A binder for this site on the ribonuclease P protein component from Actinomycetota has to satisfy two kinds of surface at once. One is a β-strand, whose backbone offers hydrogen bonds at fixed spacing. The other is a neighbouring helix, where arginines give way to small polar side chains. The binder here is a nanobody, numbered sequentially along its chain rather than by an antibody scheme. Every structure and outcome below comes from computation, and no affinity has been measured.

The target sequence is: MIGRLGTRGDFDALRRHGQRARSGPLQLQFLASVSTPRSTRVGYAIGRSVGNAVIRNRTRRRLRSIMTDLSSSESLLPCGDYLIRVQPAASQATFTELKDWTQTMLSDLKARS

The starting nanobody is: QVQLAESGGGLVQAGGSLRLSCAASGRTLNIEYEGWFRQAPGKERDFVAGIGVRTGSTYYADSVKGRFTITRDNYKNTLYLQMDSLKPEDTAVYYCKGAVYDESRGILIFVWGQGTLVTVSS

Predicted starting complex, target first:
Amino acid sequence: MIGRLGTRGDFDALRRHGQRARSGPLQLQFLASVSTPRSTRVGYAIGRSVGNAVIRNRTRRRLRSIMTDLSSSESLLPCGDYLIRVQPAASQATFTELKDWTQTMLSDLKARS
Amino acid sequence: QVQLAESGGGLVQAGGSLRLSCAASGRTLNIEYEGWFRQAPGKERDFVAGIGVRTGSTYYADSVKGRFTITRDNYKNTLYLQMDSLKPEDTAVYYCKGAVYDESRGILIFVWGQGTLVTVSS
Repeated sequence: MIGRLGTRGDFDALRRHGQRARSGPLQLQFLASVSTPRSTRVGYAIGRSVGNAVIRNRTRRRLRSIMTDLSSSESLLPCGDYLIRVQPAASQATFTELKDWTQTMLSDLKARS
Repeated sequence: QVQLAESGGGLVQAGGSLRLSCAASGRTLNIEYEGWFRQAPGKERDFVAGIGVRTGSTYYADSVKGRFTITRDNYKNTLYLQMDSLKPEDTAVYYCKGAVYDESRGILIFVWGQGTLVTVSS
């Protein structure tokens, strides 16, 4: 289930104009925001193919923890909207694997700025 | 929506101390993590210290370890940064940042305060 990022237009704008990165079973879409300059929003697209509700909720919680950890350790996340899209293999990954893939995607996006 | 407001900045001589505060307010105060960042002129914003709200776990940048102490008053929803043994290189605008999970929308939101200037003179 895709996390909500405000209105429906936010999802379309990310899809159409967002920068993309991939690592392992994860994809990250990022769109810089001029409409909310003091906040950054992170949504999660975790479809039913990833697993049942218990598995999907656990995956979401792990990714949420990872984003918080990475945001506080070194790098500043650019202001904007982030969507983490999850493929089925992510449900079987370790926390360390999920963190490494997420960190790689964030680094790739930063390298393009 | 959660709002963060920093205070306590000012001018202090090297070797001195200063205590920053960050008051959190808003309709839903589900803050999971808070931290301090700083930005010197012409530089990127750098991590200073962070604290997990529920766990109380603290984290520090190497450059401030042993000199700065982060604490949080969960009753007042106020984050503090005690800064001791200040050096001229600590001069920066200090920002409070919160990680807020909005359960109803299923999104993680990072919120920043407006910043408070700290100037350390030699």

In the starting model, CDR3 residues L108 and F110 pair their backbones with the target's V42 and T40. The binder's E32 forms a salt bridge with target R64, and its Y101 lies against the same arginine. Each step makes one or more swaps in the parent sequence, meaning the best design so far, and is judged against it.

## Step 1: positions 32, 52 and 110

The first mutant carries E to D at position 32, G to Y at position 52 and F to L at position 110; predicted binding is greatly diminished. In the parent, E32 pairs with target R64, G52 has no steady partner, and F110 rests against target T40, T68, S71 and L77. The variant has no reliable pose, so the loss cannot be traced to one swap, and the parent stays.

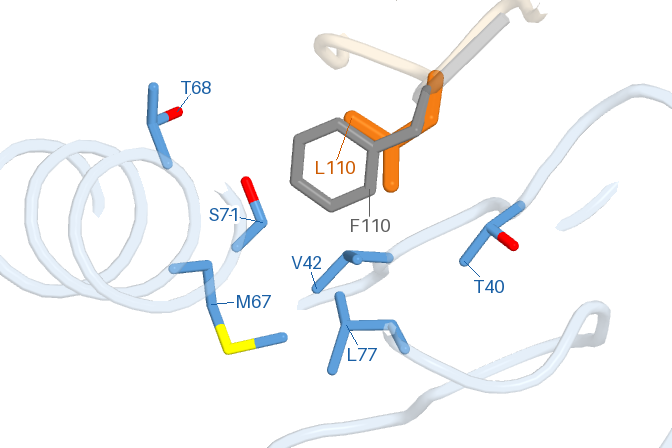
F to L at position 110, overlaid on the parent pose near target T40, T68, S71 and L77, with the old side chain gray, the new one orange and target residues blue. Only one of the repeated predictions is pictured each time, with dashes for its possible hydrogen bonds; the description keeps to bonds found in a majority of the models.

## Step 2: positions 32, 52 and 106

With E to D at position 32, G to Y at position 52 and G to L at position 106 applied, binding is predicted to be enhanced. The shorter D32 keeps the salt bridge to target R64, and Y52 adds hydrogen bonds to target D69 and S72. Where glycine only grazed target V42 and Y44, L106 lies against R60, whose long aliphatic stem can accommodate a hydrocarbon neighbour. Binder I107 loses its contact with target R41. The three swaps share the credit, and all are carried forward.

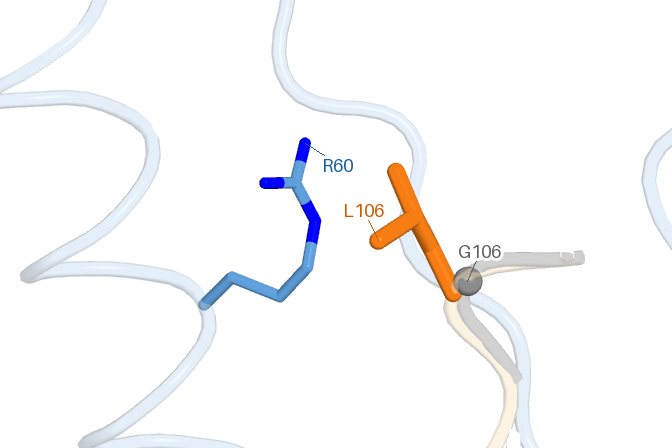
G to L at position 106, beside target R60.

## Step 3: position 108

Once L to I at position 108 is made, the binder is expected to grip the target far more loosely than the parent. L108 bonds to the backbone of target V42 and leans on R64, whereas the isoleucine variant finds no dependable placement. The two side chains are isomers, so shape is the likely cause: branching next to the backbone may crowd the strand pairing. Leucine stays.

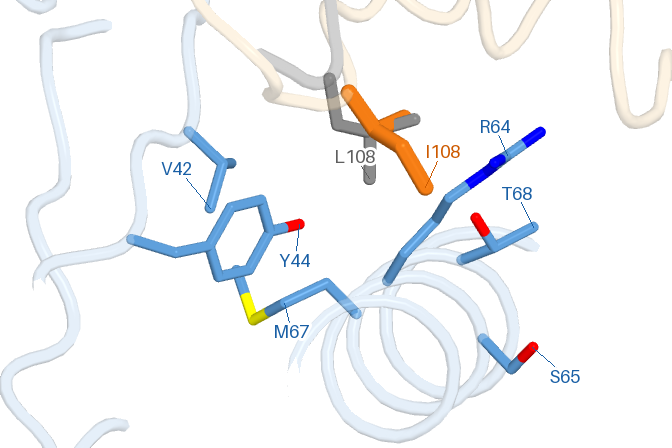
L to I at position 108, overlaid on the parent pose near target V42, R64 and M67.

## Step 4: positions 33, 52 and 101

Y to K at position 33, Y to F at position 52 and Y to N at position 101 give a much worse predicted binder. In the parent, Y33 lies on target T68 and S72 and bonds to the S72 backbone, Y52 bonds to target D69 and S72, and Y101 covers target R64. Three helix contacts are altered together and no clear pose remains, so the set is discarded without a single culprit.

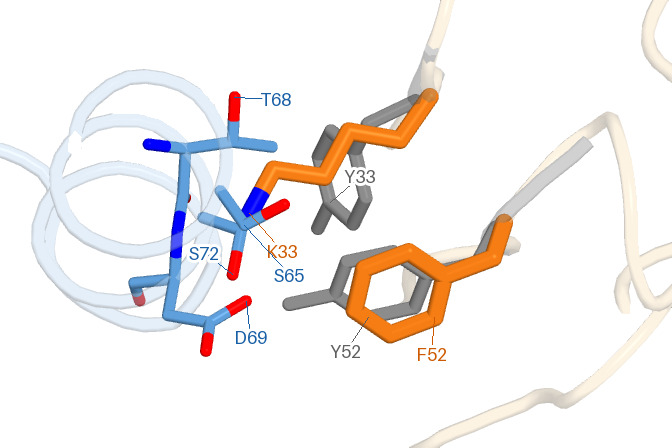
Y to K at position 33 and Y to F at position 52, overlaid on the parent pose near target T68, D69 and S72.

## Step 5: position 108

For L to K at position 108, predicted binding is sharply down. The leucine's contacts with target V42 and R64 give way to an uncertain pose. Lysine would bring a positive charge next to an arginine and into partly nonpolar surroundings, both plausibly costly. The parent is unchanged.

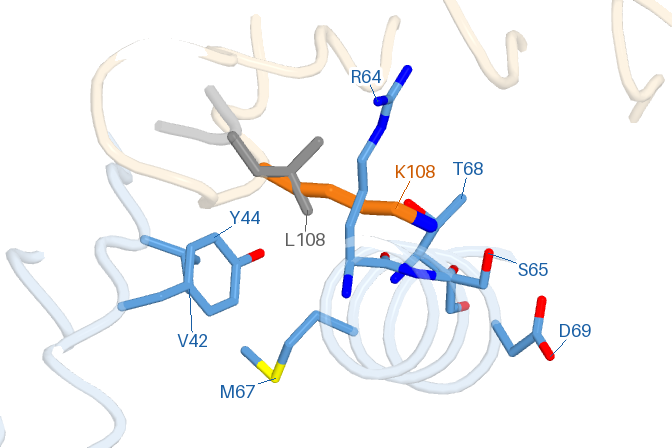
L to K at position 108, overlaid on the parent pose near target V42, R64 and M67.

## Step 6: positions 32, 101 and 107

Swapping D to S at position 32, Y to R at position 101 and I to M at position 107 renders the binder far less potent in the prediction. Serine cannot form the salt bridge with target R64, arginine would set a like charge beside it, and methionine replaces the isoleucine resting on target V42. Any of these could account for the lack of a settled pose, and none is kept.

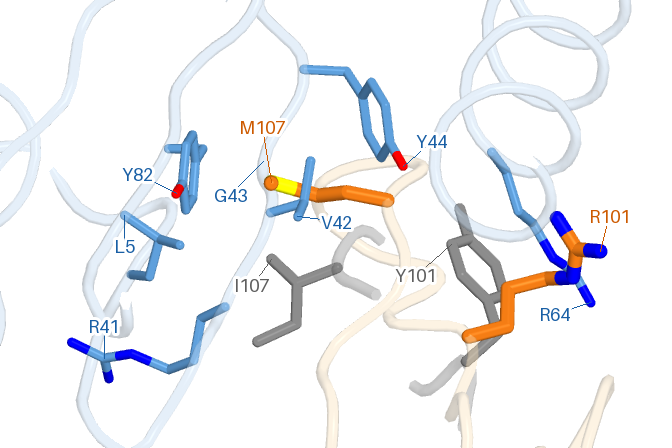
I to M at position 107 and Y to R at position 101, overlaid on the parent pose near target R41, V42 and R64.

## Step 7: position 108

The next mutant has L to N at position 108; modelled binding is greatly diminished. Asparagine resembles leucine in outline but is polar, and the complex can no longer be placed with confidence. Together with the isoleucine and lysine results, this suggests that the space by target V42 and R64 needs both leucine's shape and its nonpolar character. L108 remains.

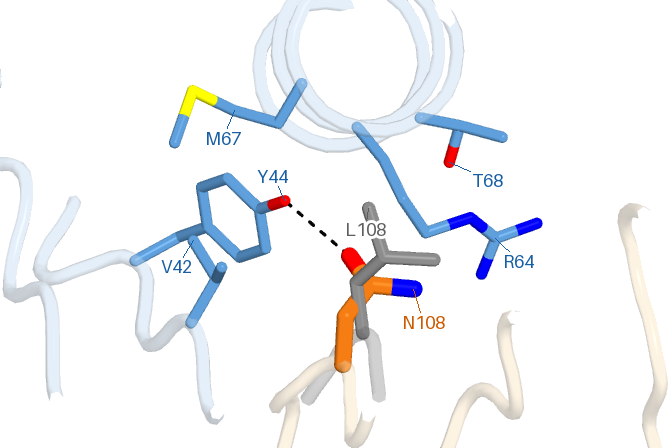
N in place of L at position 108, near target V42, R64 and M67.

## Step 8: position 110

With F to L at position 110 applied alone, binding is predicted to improve. L110 keeps the backbone bond to target T40 and the contacts with T40 and S71, but gives up T68. Binder F37 gains target S73 and I107 regains R41, while binder F47 leaves target S72. The smaller side chain may let the nanobody settle differently, and it joins the parent sequence.

This design differs from the step 1 variant only in having leucine instead of glycine at position 106. That comparison shows how much L106 matters to the prediction in this background.

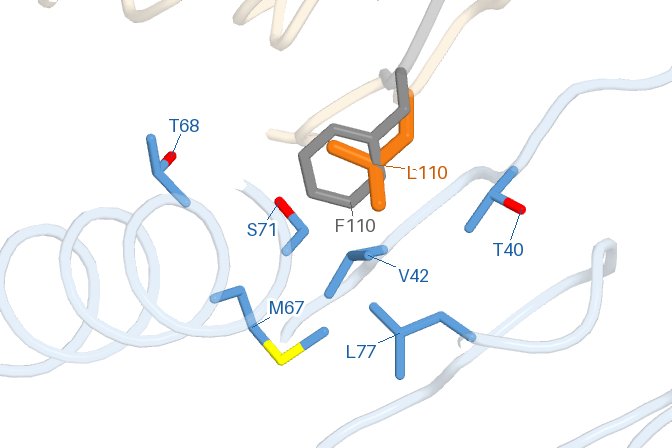
F to L at position 110, among target T40, T68, S71 and L77.

## Step 9: positions 33, 52 and 105

Once Y to F at position 33, Y to D at position 52 and R to W at position 105 are made, the predicted grip is much looser. The first two swaps remove hydroxyls from residues that hydrogen-bond to the target helix, and the aspartate would face the target's own D69. Replacing R105 removes a like charge near target R41 but adds considerable bulk. With no reliable pose the effects cannot be separated, and all three are dropped.

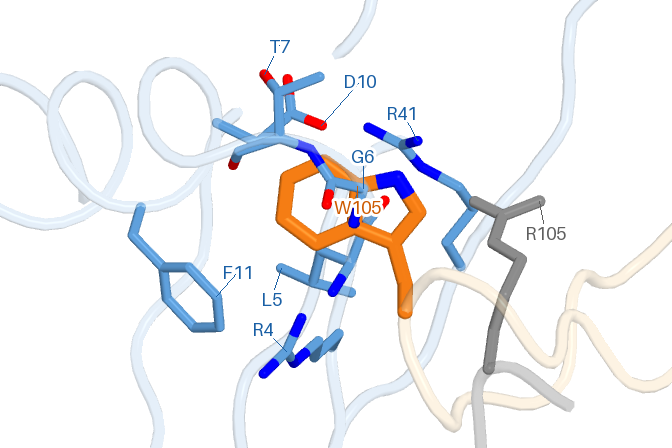
R to W at position 105, overlaid on the parent pose near target R4, L5 and R41.

## Step 10: position 52

Y to F at position 52, on its own, gives a far worse predicted binder. The swap removes only the hydroxyl that bonds to target D69 and S72, yet the model loses its defined pose. Those hydrogen bonds therefore appear central, and their loss may also have contributed in steps 4 and 9. Tyrosine is retained.

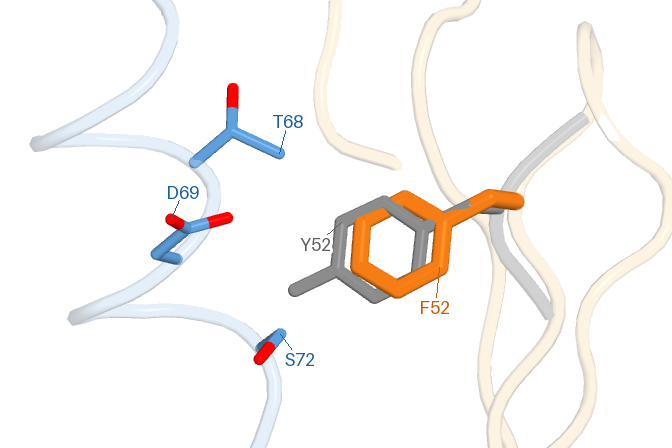
Y to F at position 52, overlaid on the parent pose near target D69 and S72.

## Step 11: position 101

The call for Y to E at position 101 is that predicted binding falls steeply. Y101 lies against target R64, and although glutamate could in principle pair with that arginine, no convincing complex emerges. A broad aromatic face probably serves better here than an opposite charge, which binder D32 already supplies. The parent stands.

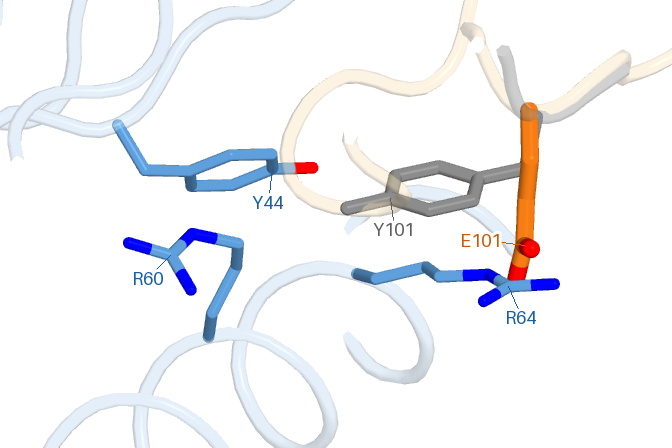
Y to E at position 101, overlaid on the parent pose near target R60 and R64.

## Step 12: positions 97, 101 and 105

Together, K to V at position 97, Y to L at position 101 and R to I at position 105 render the modelled binder much less potent. Valine cannot reproduce the hydrogen bonds from K97 to the backbone of target S71 and E74, and leucine offers target R64 no ring. Any relief from removing the charge near target R41 is not enough to preserve a clear pose. The swaps are set aside, their separate effects unknown.

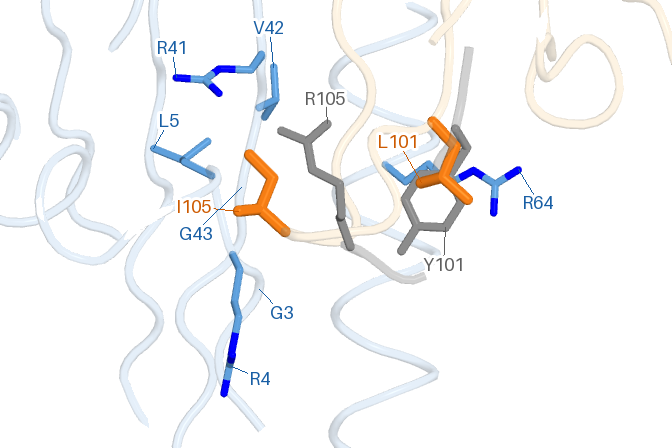
R to I at position 105 and Y to L at position 101, overlaid on the parent pose near target R4, R41 and R64.

## Step 13: positions 101, 106 and 110

This mutant combines Y to I at position 101, L to G at position 106 and L to P at position 110; expected binding is severely diminished. It gives up the ring on target R64 and the leucine on target R60. Proline also lacks an amide hydrogen and may disrupt the backbone pairing with target T40. Each is a plausible reason for the undefined pose, and the parent is kept.

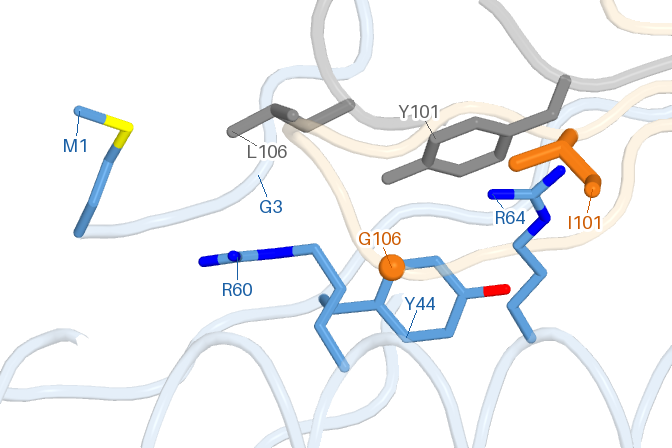
L to G at position 106 and Y to I at position 101, overlaid on the parent pose near target Y44, R60 and R64.

## Step 14: position 100

With V to Y at position 100 applied, binding is presumably enhanced. Neither residue touches the target steadily, so direct contacts do not explain the gain. Elsewhere, binder L108 now rests on target V42, and the backbone of binder W112 takes part in a hydrogen bond with target R38. The tyrosine may act by shaping CDR3, and it is carried forward.

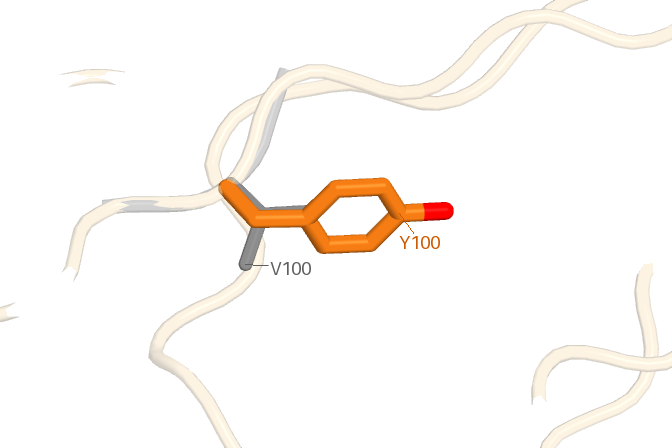
V to Y at position 100, with no target residue close enough to be drawn.

## Step 15: position 54

Once R to V at position 54 is made, the binder is predicted to hold the target far more loosely. R54 sits near the like charge of target R64, so removing it might seem helpful, yet the variant has no trustworthy pose. The contacts do not explain this result. Arginine stays.

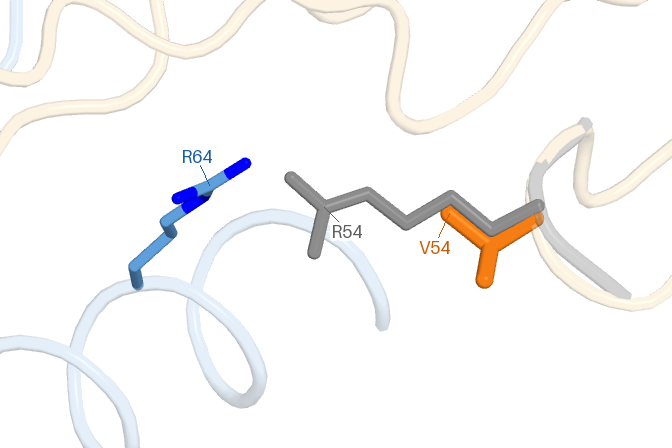
R to V at position 54, overlaid on the parent pose near target R64.

## Step 16: position 107

I to L at position 107 brings essentially no change in predicted binding. Isoleucine touches target L5, R41 and V42; leucine keeps only L5, while binder I109 picks up R41. That redistribution may be why this position tolerates an exchange of isomers when position 108 does not. With nothing gained, I107 is retained.

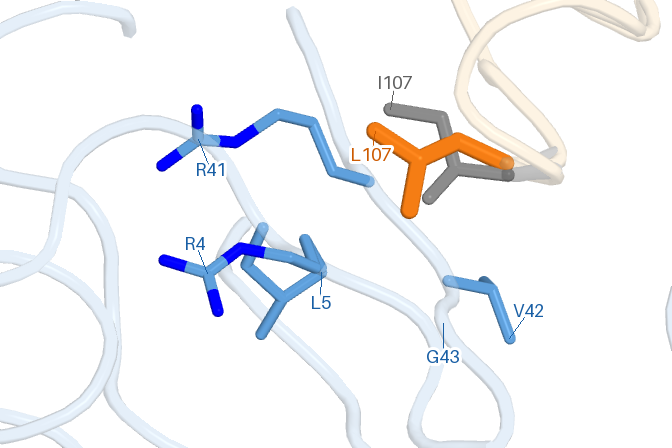
I to L at position 107, near target L5, R41 and V42.

## Step 17: position 99

For A to S at position 99, the computed call is that binding is far down. Alanine only brushes target T68, but adding a hydroxyl leaves the pose unresolved. So light a contact says little about the cause; perhaps the polar group lacks a partner or disturbs the loop. A99 is kept.

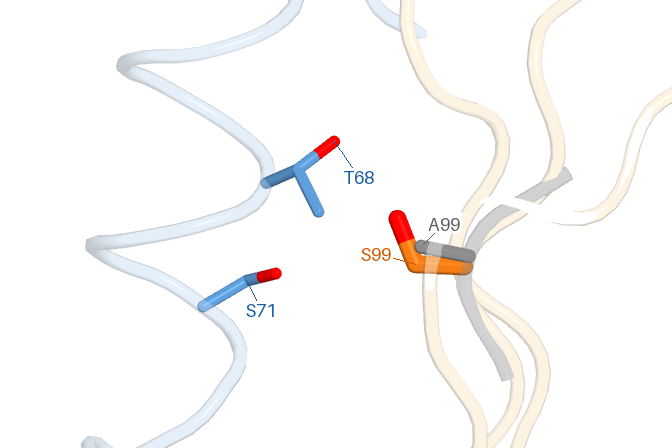
A to S at position 99, overlaid on the parent pose near target T68 and S71.

## Step 18: position 104

S to A at position 104 leaves the binder neither more nor less potent in the prediction. Neither side chain has a steady target contact in this background, which suggests that the hydroxyl is dispensable. The parent keeps its serine.

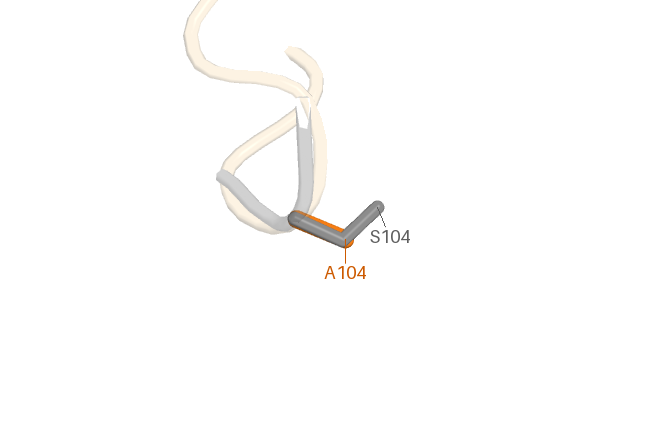
S to A at position 104, with no target residue close enough to be drawn.

## What the predictions favor

The best design is the one from step 14, which differs from the start at D32, Y52, Y100, L106 and L110. It has a confidently modelled interface and is predicted to bind far better than the starting nanobody.

Its sequence is: QVQLAESGGGLVQAGGSLRLSCAASGRTLNIDYEGWFRQAPGKERDFVAGIYVRTGSTYYADSVKGRFTITRDNYKNTLYLQMDSLKPEDTAVYYCKGAYYDESRLILILVWGQGTLVTVSS

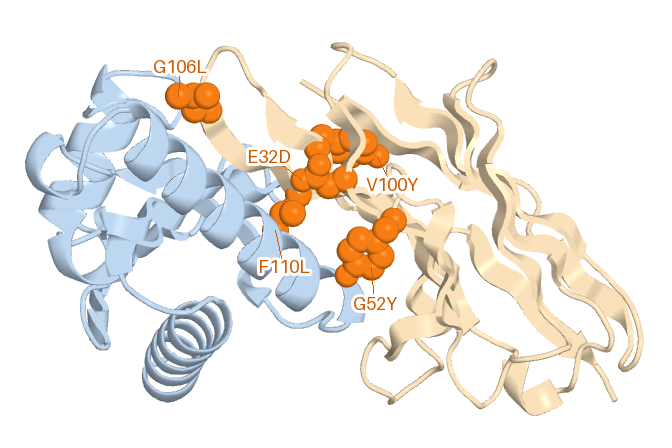
The final complex, with the target pale blue, the binder pale orange and the side chains that differ from the start as orange spheres.

Along the target strand, the predictions favor backbone pairing from binder positions 108 and 110 to V42 and T40, extended by binder W112 to R38. Position 108 needs leucine among the residues tried, and in the final model it nestles against target V42 and M67. Leucine is also preferred to phenylalanine at 110, at least with L106 present, while 107 accepts either isoleucine or leucine.

On the helix, the favored arrangement places binder L106 against target R60, and the ring of Y101 and the acid of D32 against R64. The tyrosine hydroxyl at binder position 52 is needed to reach target D69 and S72. Binder Y33 and K97 add hydrogen bonds to the backbone near the helix end, although neither is tested alone. Y100 appears to help indirectly.

The predictions argue against isoleucine or polar residues at 108, glycine at 106, phenylalanine at 52, glutamate at 101 and serine at 99. They also warn against removing a like charge on sight, since the binder is predicted to fare far better with R54 beside target R64 than with valine in its place.